# A nanobody against a phosphotransferase EIIB domain

The target is a phosphotransferase system EIIB component type 2/3 domain-containing protein from Bacilli: MKRKRIYVCCGTGIATSTVIVKKVSEFLDENNVQYDISQYIVSDIPSKVANKKPDVVISSTTISSDLGDVPVVLGRSFLTGIGKDKTKQEIREILGF

The starting binder is a nanobody: QVQLQESGGGLVQAGGSLRLSCAASGRTDFILVMGWFRQAPGKEREFVAAVVWVLGKTYYADSVKGRFTISRDNAKNTVFLQMNSLKPEDTAVYYCAGSDTYSSVRREENYDYWGKGTQVTVSS

Here is the predicted structure of the unmutated complex.
């Protein structure tokens, strides 16, 4: 299984992206997925994606910039606890596990 | 930009204890991993310990397991290395390191930020 690259971002202060990083890391660990995970402010995402393409971007807010063919998952369910299973299934399908 | 500053180094007798601190300043909110590396004279820099900030997971080099403890404060701006049962072989410059990416924590090339180092000398 190839190591997955994951970027997490939030438009409202870093604390929400840190919660998403924790929840995603726990989910991937439970499934024995190898990964690198980074957190960035939303405004930096276009340049980070252009510099080093991730397998998925997980964001607490919509991203207005064009990220090409990089999948974007809205991660608010990790903050609210509502709809987590659907969000997790989206991530499974994108990362292929 | 992140700046890391180590403190707490010094001279100690074998069997003694020392506590290193690493204070992070600047854009610290994005840090996911903090760690300690050391370099003895004439040797390559080696991994000592790391903590994954958000998960609380800790990692140790085999040579320090059971003697050293890495921890963090509640404000999450400072990491500590408690060093007990010190041996002359622990003599080295100790470096604090940090990263915005959680990856293989034992590899120094995965760390983005480095302190200037603090000397630890253990006398026999």
């Amino acid at each position: 299984m190839k190591r997955k690259r994951i970027y997490v971002c939030c438009g409202t202060g870093i604390a929400t992206s840190t919660v998403i990083v924790k929840k995603v890391s726990e989910f991937l660990d439970e499934n024995n997925v190898q990964y690198d995970i980074s957190q960035y402010i939303v405004s930096d995402i276009p340049s980070k994606v252009a510099n080093k393409k991730p397998d998925v971007v997980i964001s607490s807010t919509t991203i207005s910039s064009d990220l090409g063919d990089v999948p974007v998952v809205l991660g608010r369910s990790f903050l609210t606890g509502i709809g987590k299973d659907k969000t997790k299934q989206e991530i499974r399908e994108i990362l292929g596990f | 930009q992140v700046q890391l500053q180590e403190s707490g180094g010094g001279l100690v007798q074998a069997g003694g204890s020392l506590r290193l601190s690493c204070a992070a300043s600047g854009r610290t909110d994005f840090i996911l991993v903090m760690g300690w590396f050391r370099q003895a004279p004439g040797k390559e820099r080696e991994f000592v310990a790391a903590v994954v900030w958000v998960l609380g997971k800790t990692y140790y080099a085999d040579s320090v397991k059971g003697r050293f403890t890495i921890s963090r404060d509640n404000a999450k701006n400072t990491v500590f290395l408690q060093m007990n049962s010190l041996k002359p072989e622990d003599t080295a410059v100790y470096y604090c390191a940090g990263s915005d990416t959680y990856s293989s924590v034992r590899r120094e090339e995965n760390y983005d930020y480095w302190g200037k180092g603090t000397q630890v000398t253990v006398s026999s």

The site combines a helix, running through target Ile14, Thr18, Val21, Lys22 and Ser25, with a strand from Tyr35 to Ile41. The nanobody's CDR2 meets the helix, CDR3 lies along the strand, and CDR1 reaches both. Numbering is sequential along each chain, with no antibody scheme applied.

All structures and binding outcomes here are computed rather than measured. Each candidate is built on the baseline, the best design so far, and compared with it.

## The three loops across helix and strand

It seems from the prediction that the F30I and L32I candidate binds far less strongly than the baseline. Binder Phe30 rests against target Ile14, Gln39, Tyr40 and Ile41, and binder Leu32 against target Val21 and Gln39. With both replaced, no reliable complex emerges. Isoleucine branches close to the backbone and may fit poorly, but neither mutation can be blamed separately.

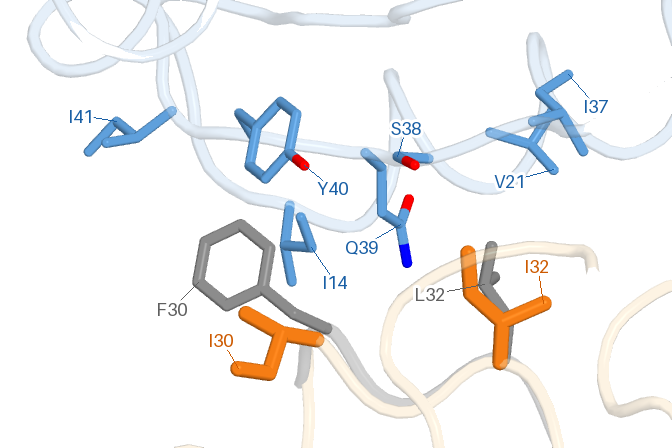
F30I and L32I laid onto the earlier pose near target Ile14, Val21 and Gln39 to Ile41, with old side chains gray, new ones orange and target residues blue. Dashes in these pictures mark polar contacts in a single prediction; the text goes by what most predictions agree on, which may be fewer bonds.

With Y102E present, the binder's hold is predicted to loosen sharply. Binder Tyr102 lies against target Tyr35 and Ile37 and makes a backbone-to-backbone hydrogen bond with Ile37. The glutamate candidate has no dependable placement, plausibly because a charge replaces a ring beside hydrophobic side chains.

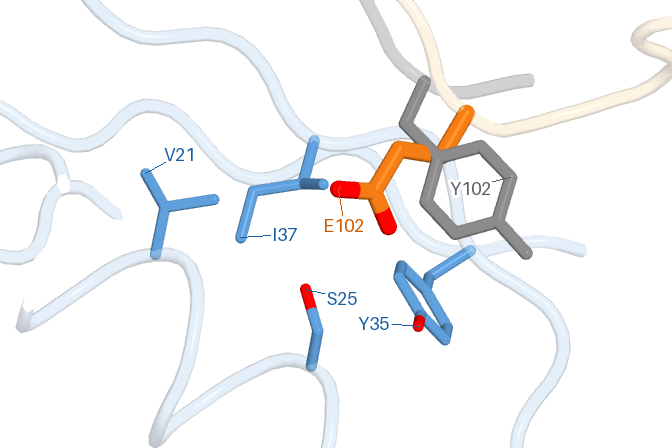
Y102E laid onto the earlier pose, with target Tyr35 and Ile37.

For T101V, computed affinity falls steeply. Binder Thr101 hydrogen-bonds to target Ser38, whereas the valine candidate cannot be placed with confidence. Valine has nearly the same shape without the hydroxyl, which suggests that this polar group matters.

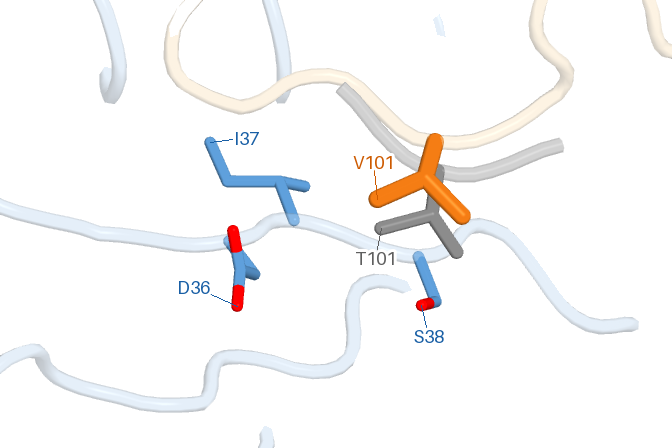
T101V beside target Asp36, Ile37 and Ser38.

The predicted verdict on V54E is greatly reduced binding. Binder Val54 nestles against Thr18 and Lys22 on the target helix. Glutamate might in principle pair with that lysine, but no trustworthy complex results, so a small nonpolar group probably suits the spot better.

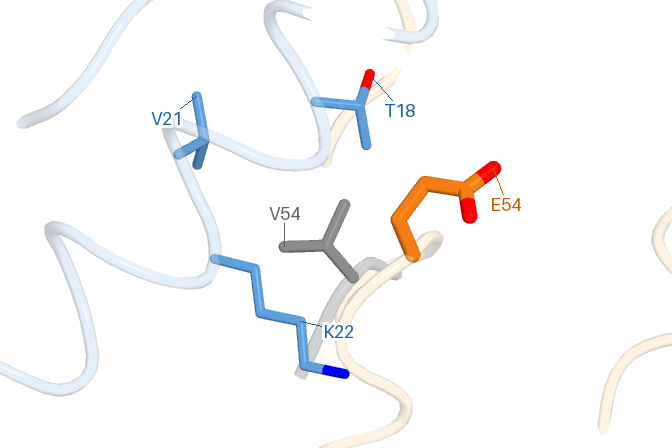
V54E beside target Thr18, Val21 and Lys22.

R27F with Y102M is predicted to be worse. Binder Arg27 only grazes target Asp44, while binder Tyr102 has its contacts along the strand. The candidate gives up both a positive charge and the tyrosine ring, and its uncertain placement leaves their costs unresolved.

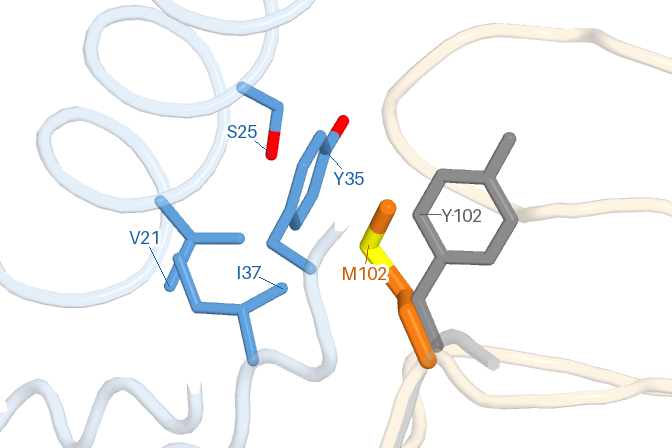
Y102M with target Val21, Ser25, Tyr35 and Ile37.

Against the baseline, S103K lowers predicted affinity dramatically. Binder Ser103 sits against target Asp36 and hydrogen-bonds to it. Lysine offers a complementary charge yet gives no convincing complex, perhaps because it is too long for this close contact.

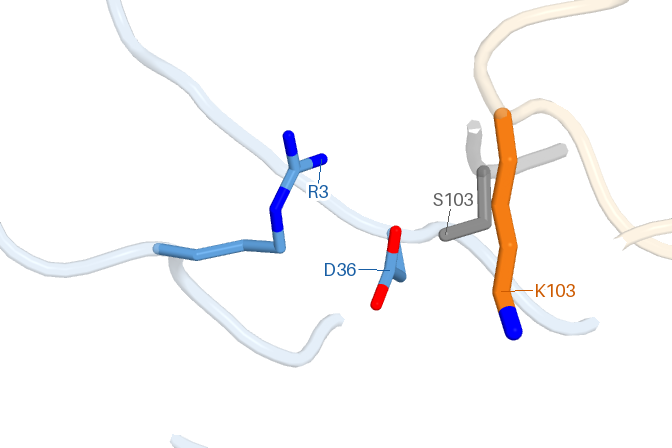
S103K near target Arg3 and Asp36.

Y102F appears in the model to bind far more weakly than the baseline. The ring that meets target Tyr35 and Ile37 remains, but no settled binding arrangement is found. Only the hydroxyl is removed, so it seems important, although the contacts identify no partner for it.

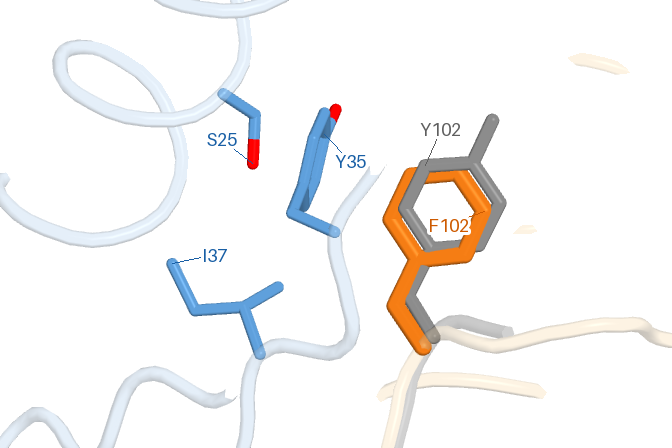
Y102F with target Ser25, Tyr35 and Ile37.

Given T101I, the hold on the target is expected to slacken greatly. Like valine, isoleucine cannot reproduce the side-chain hydrogen bond to target Ser38, and the complex is again uncertain. Extra hydrophobic bulk is apparently no substitute, and the starting design remains the baseline.

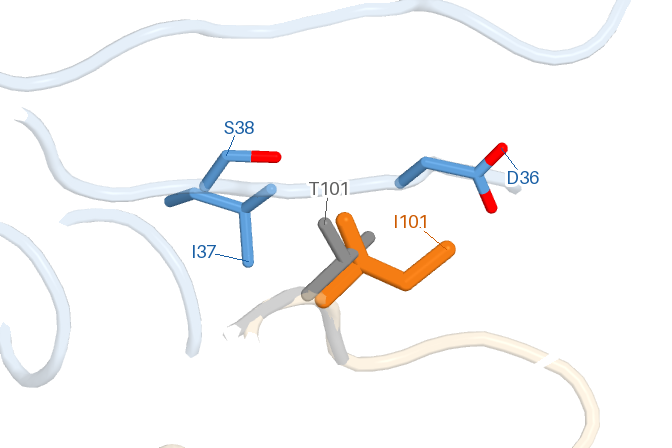
T101I laid onto the earlier pose, with target Asp36, Ile37 and Ser38.

## CDR1 and the contacts along the strand

For F30Y, predicted affinity rises. Binder Tyr30 keeps the packing on target Ile14 and Tyr40, gives up that on Gln39 and Ile41, and now both contacts and hydrogen-bonds to Asp44. Binder Thr101 also settles against target Asp36. The likely benefit is a hydroxyl that reaches the carboxylate while the ring stays engaged. F30Y joins the baseline.

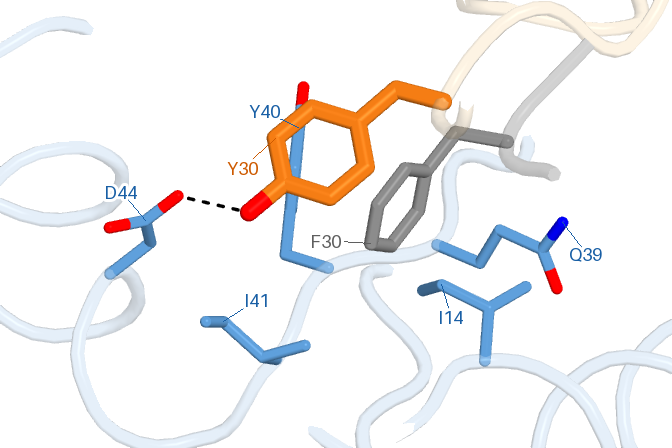
F30Y among target Ile14, Gln39, Tyr40, Ile41 and Asp44.

The computed verdict on D100L is reduced binding. Binder Asp100 only brushes target Ile37, Ser38 and Gln39, and leucine adds merely a glancing contact with Tyr40. Binder Tyr30 gains packing on target Gln39 but loses its hydrogen bond to Asp44, and binder Thr101 leaves target Asp36. Asp100 may therefore help by positioning other binder residues.

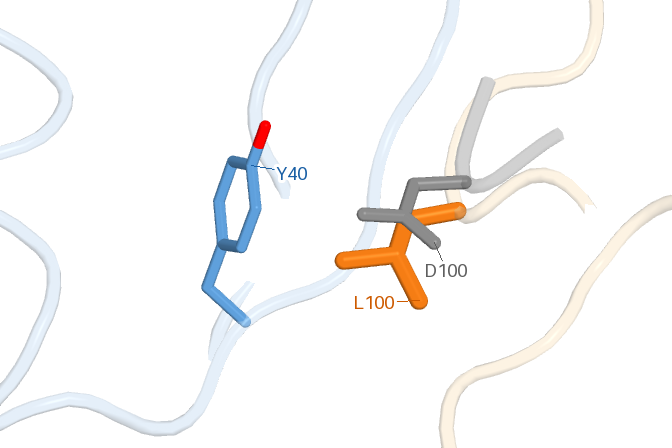
D100L near target Tyr40.

For L55I with Y102F, the predicted call is worse. Binder Ile55 meets target Lys22 as leucine does, and binder Val54 gains contact with target Val21. Binder Phe102 keeps the backbone bond to target Ile37, but packs on Tyr35 where this baseline's tyrosine packs on Ile37. The earlier Y102F result makes it the likelier culprit, without clearing L55I.

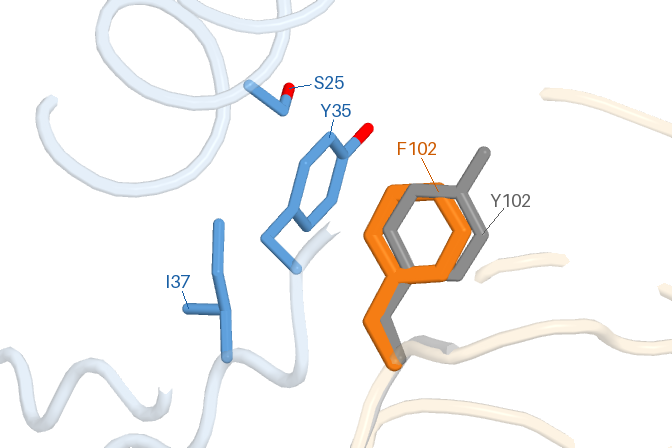
Y102F beside target Ser25, Tyr35 and Ile37.

Relative to the baseline, Y30N cuts modelled affinity severely. Binder Tyr30 spans target Ile14, Tyr40 and Asp44, whereas asparagine yields no credible complex. It can donate hydrogen bonds but probably lacks the necessary reach and broad packing face.

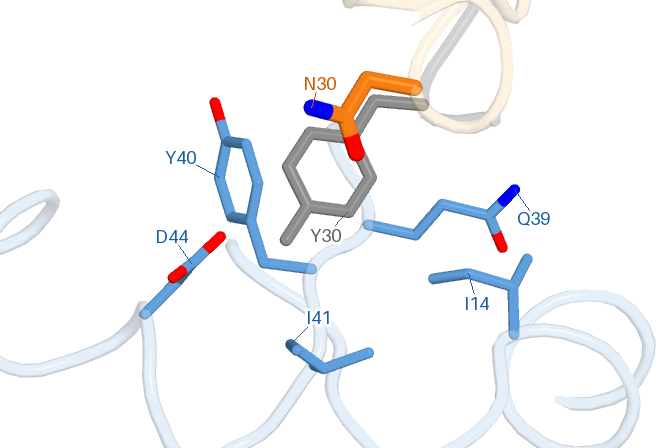
Y30N laid onto the earlier pose, with target Ile14, Tyr40 and Asp44.

## Around target Asp29 and Arg3

It seems that K57R with S104D binds more strongly than the baseline in the prediction. Binder Lys57 scarcely reaches target Asp29, while arginine, with its broad guanidinium group, forms a salt bridge there. Binder position 104 only skims target Arg3, whether serine or aspartate. The bridge is the more visible explanation, but neither mutation is tested alone. Both are carried forward.

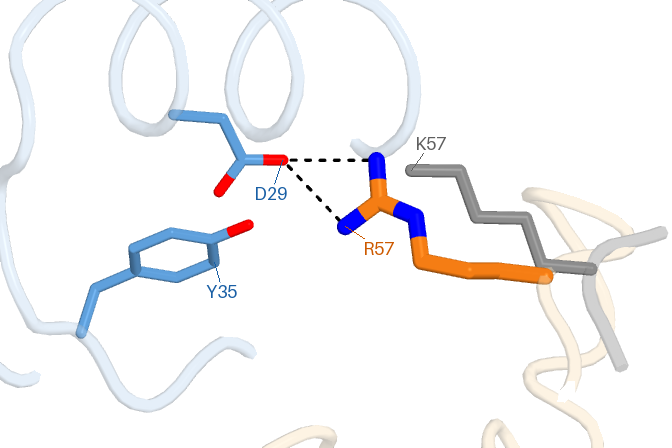
K57R with target Asp29 and Tyr35.

With S103K on this new baseline, the hold is predicted to loosen greatly. Binder Ser103 here hydrogen-bonds to both target Arg3 and Asp36. Lysine keeps the packing on Asp36 but loses both bonds, and it may also be repelled by Arg3. New contacts from binder Asp29 to target Ile14 and binder Tyr30 to target Ile41 do not compensate.

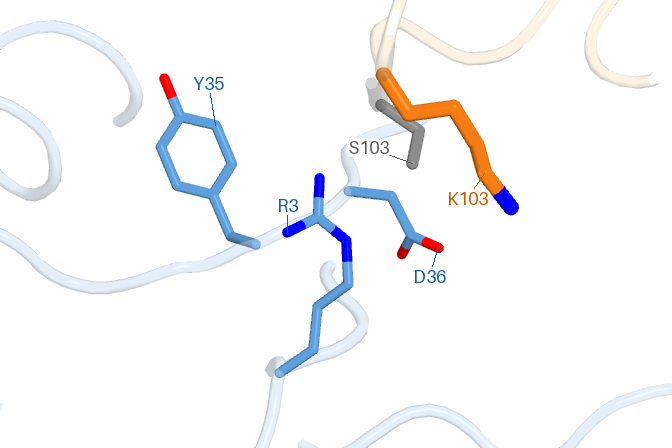
S103K with target Arg3, Tyr35 and Asp36.

## Between the strand and the helix

For L32M, computed affinity rises substantially. Binder Leu32 lies against target Ser38 and Gln39 in this baseline. Methionine keeps Gln39 and exchanges Ser38 for Ile37, while binder Leu55 loses contact with target Ser25. A flexible, unbranched chain may fit the hydrophobic Ile37 better, though this modest change in contacts only partly explains so large a gain. L32M enters the baseline.

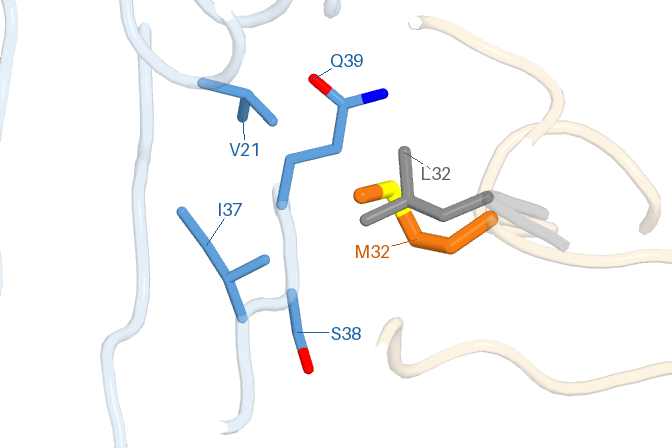
L32M among target Val21, Ile37, Ser38 and Gln39.

The predicted verdict on L55N is weaker binding. Binder Leu55 leans on target Lys22, presumably along its hydrocarbon stem. The polar asparagine makes no consistent contact, and binder Tyr102 also loses its packing on target Tyr35. Nonpolar surface seems useful here.

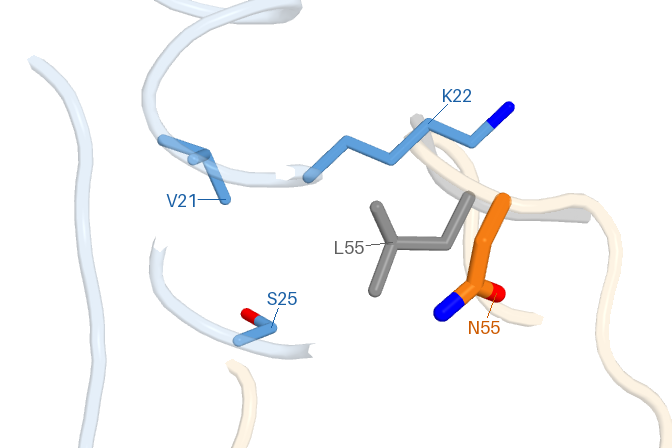
L55N near target Val21, Lys22 and Ser25.

V54E with Y102L is computed to be worse. Binder Glu54 still touches target Thr18. Binder Leu102 retains target Tyr35 and the backbone bond to Ile37, but no longer packs on Ile37. Binder Met32 also moves from target Ile37 to Val21, and binder Ser103 loses packing on target Asp36, while binder Arg57 gains a hydrogen bond to target Ser25. Reduced packing along the strand may explain the decline, but it cannot be assigned to either mutation.

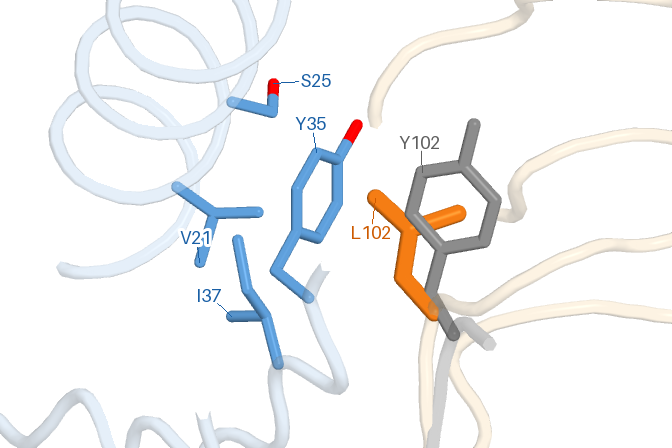
Y102L with target Val21, Ser25, Tyr35 and Ile37.

## The whole interface

The best design carries F30Y, L32M, K57R and S104D. It is predicted to bind far better than the start, with a confidently modelled interface.

Its sequence is: QVQLQESGGGLVQAGGSLRLSCAASGRTDYIMVMGWFRQAPGKEREFVAAVVWVLGRTYYADSVKGRFTISRDNAKNTVFLQMNSLKPEDTAVYYCAGSDTYSDVRREENYDYWGKGTQVTVSS

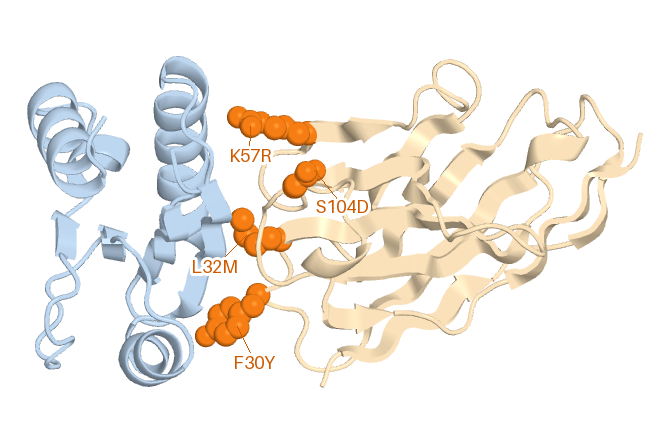
The final complex, with the target pale blue, the binder pale orange and side chains that differ from the start as orange spheres.

Along the target strand, the predictions favor keeping the binder's CDR3 intact. Thr101 supplies a hydroxyl to target Ser38, Tyr102 packs on target Tyr35 and Ile37 while pairing backbones with Ile37, and the small Ser103 bonds to target Arg3 and Asp36.

In CDR1, they favor tyrosine at binder position 30, whose ring covers target Ile14, Gln39 and Tyr40 and which hydrogen-bonds to Asp44 and the Ile41 backbone. Position 32 does best with a flexible methionine against target Ile37 and Gln39.

On the helix, they favor nonpolar binder Val54 and Leu55 against target Thr18 and Lys22. Binder Arg27 and Arg57 form salt bridges with target Asp44 and Asp29 respectively, though neither their separate contributions nor that of binder Asp104 is established.

The predictions argue against asparagine at binder positions 30 or 55, glutamate at 54, leucine at 100, nonpolar replacements at 101, lysine at 103 and giving up tyrosine at 102. An opposite charge nearby is not enough, since this target appears to need side chains of the right length and shape as well.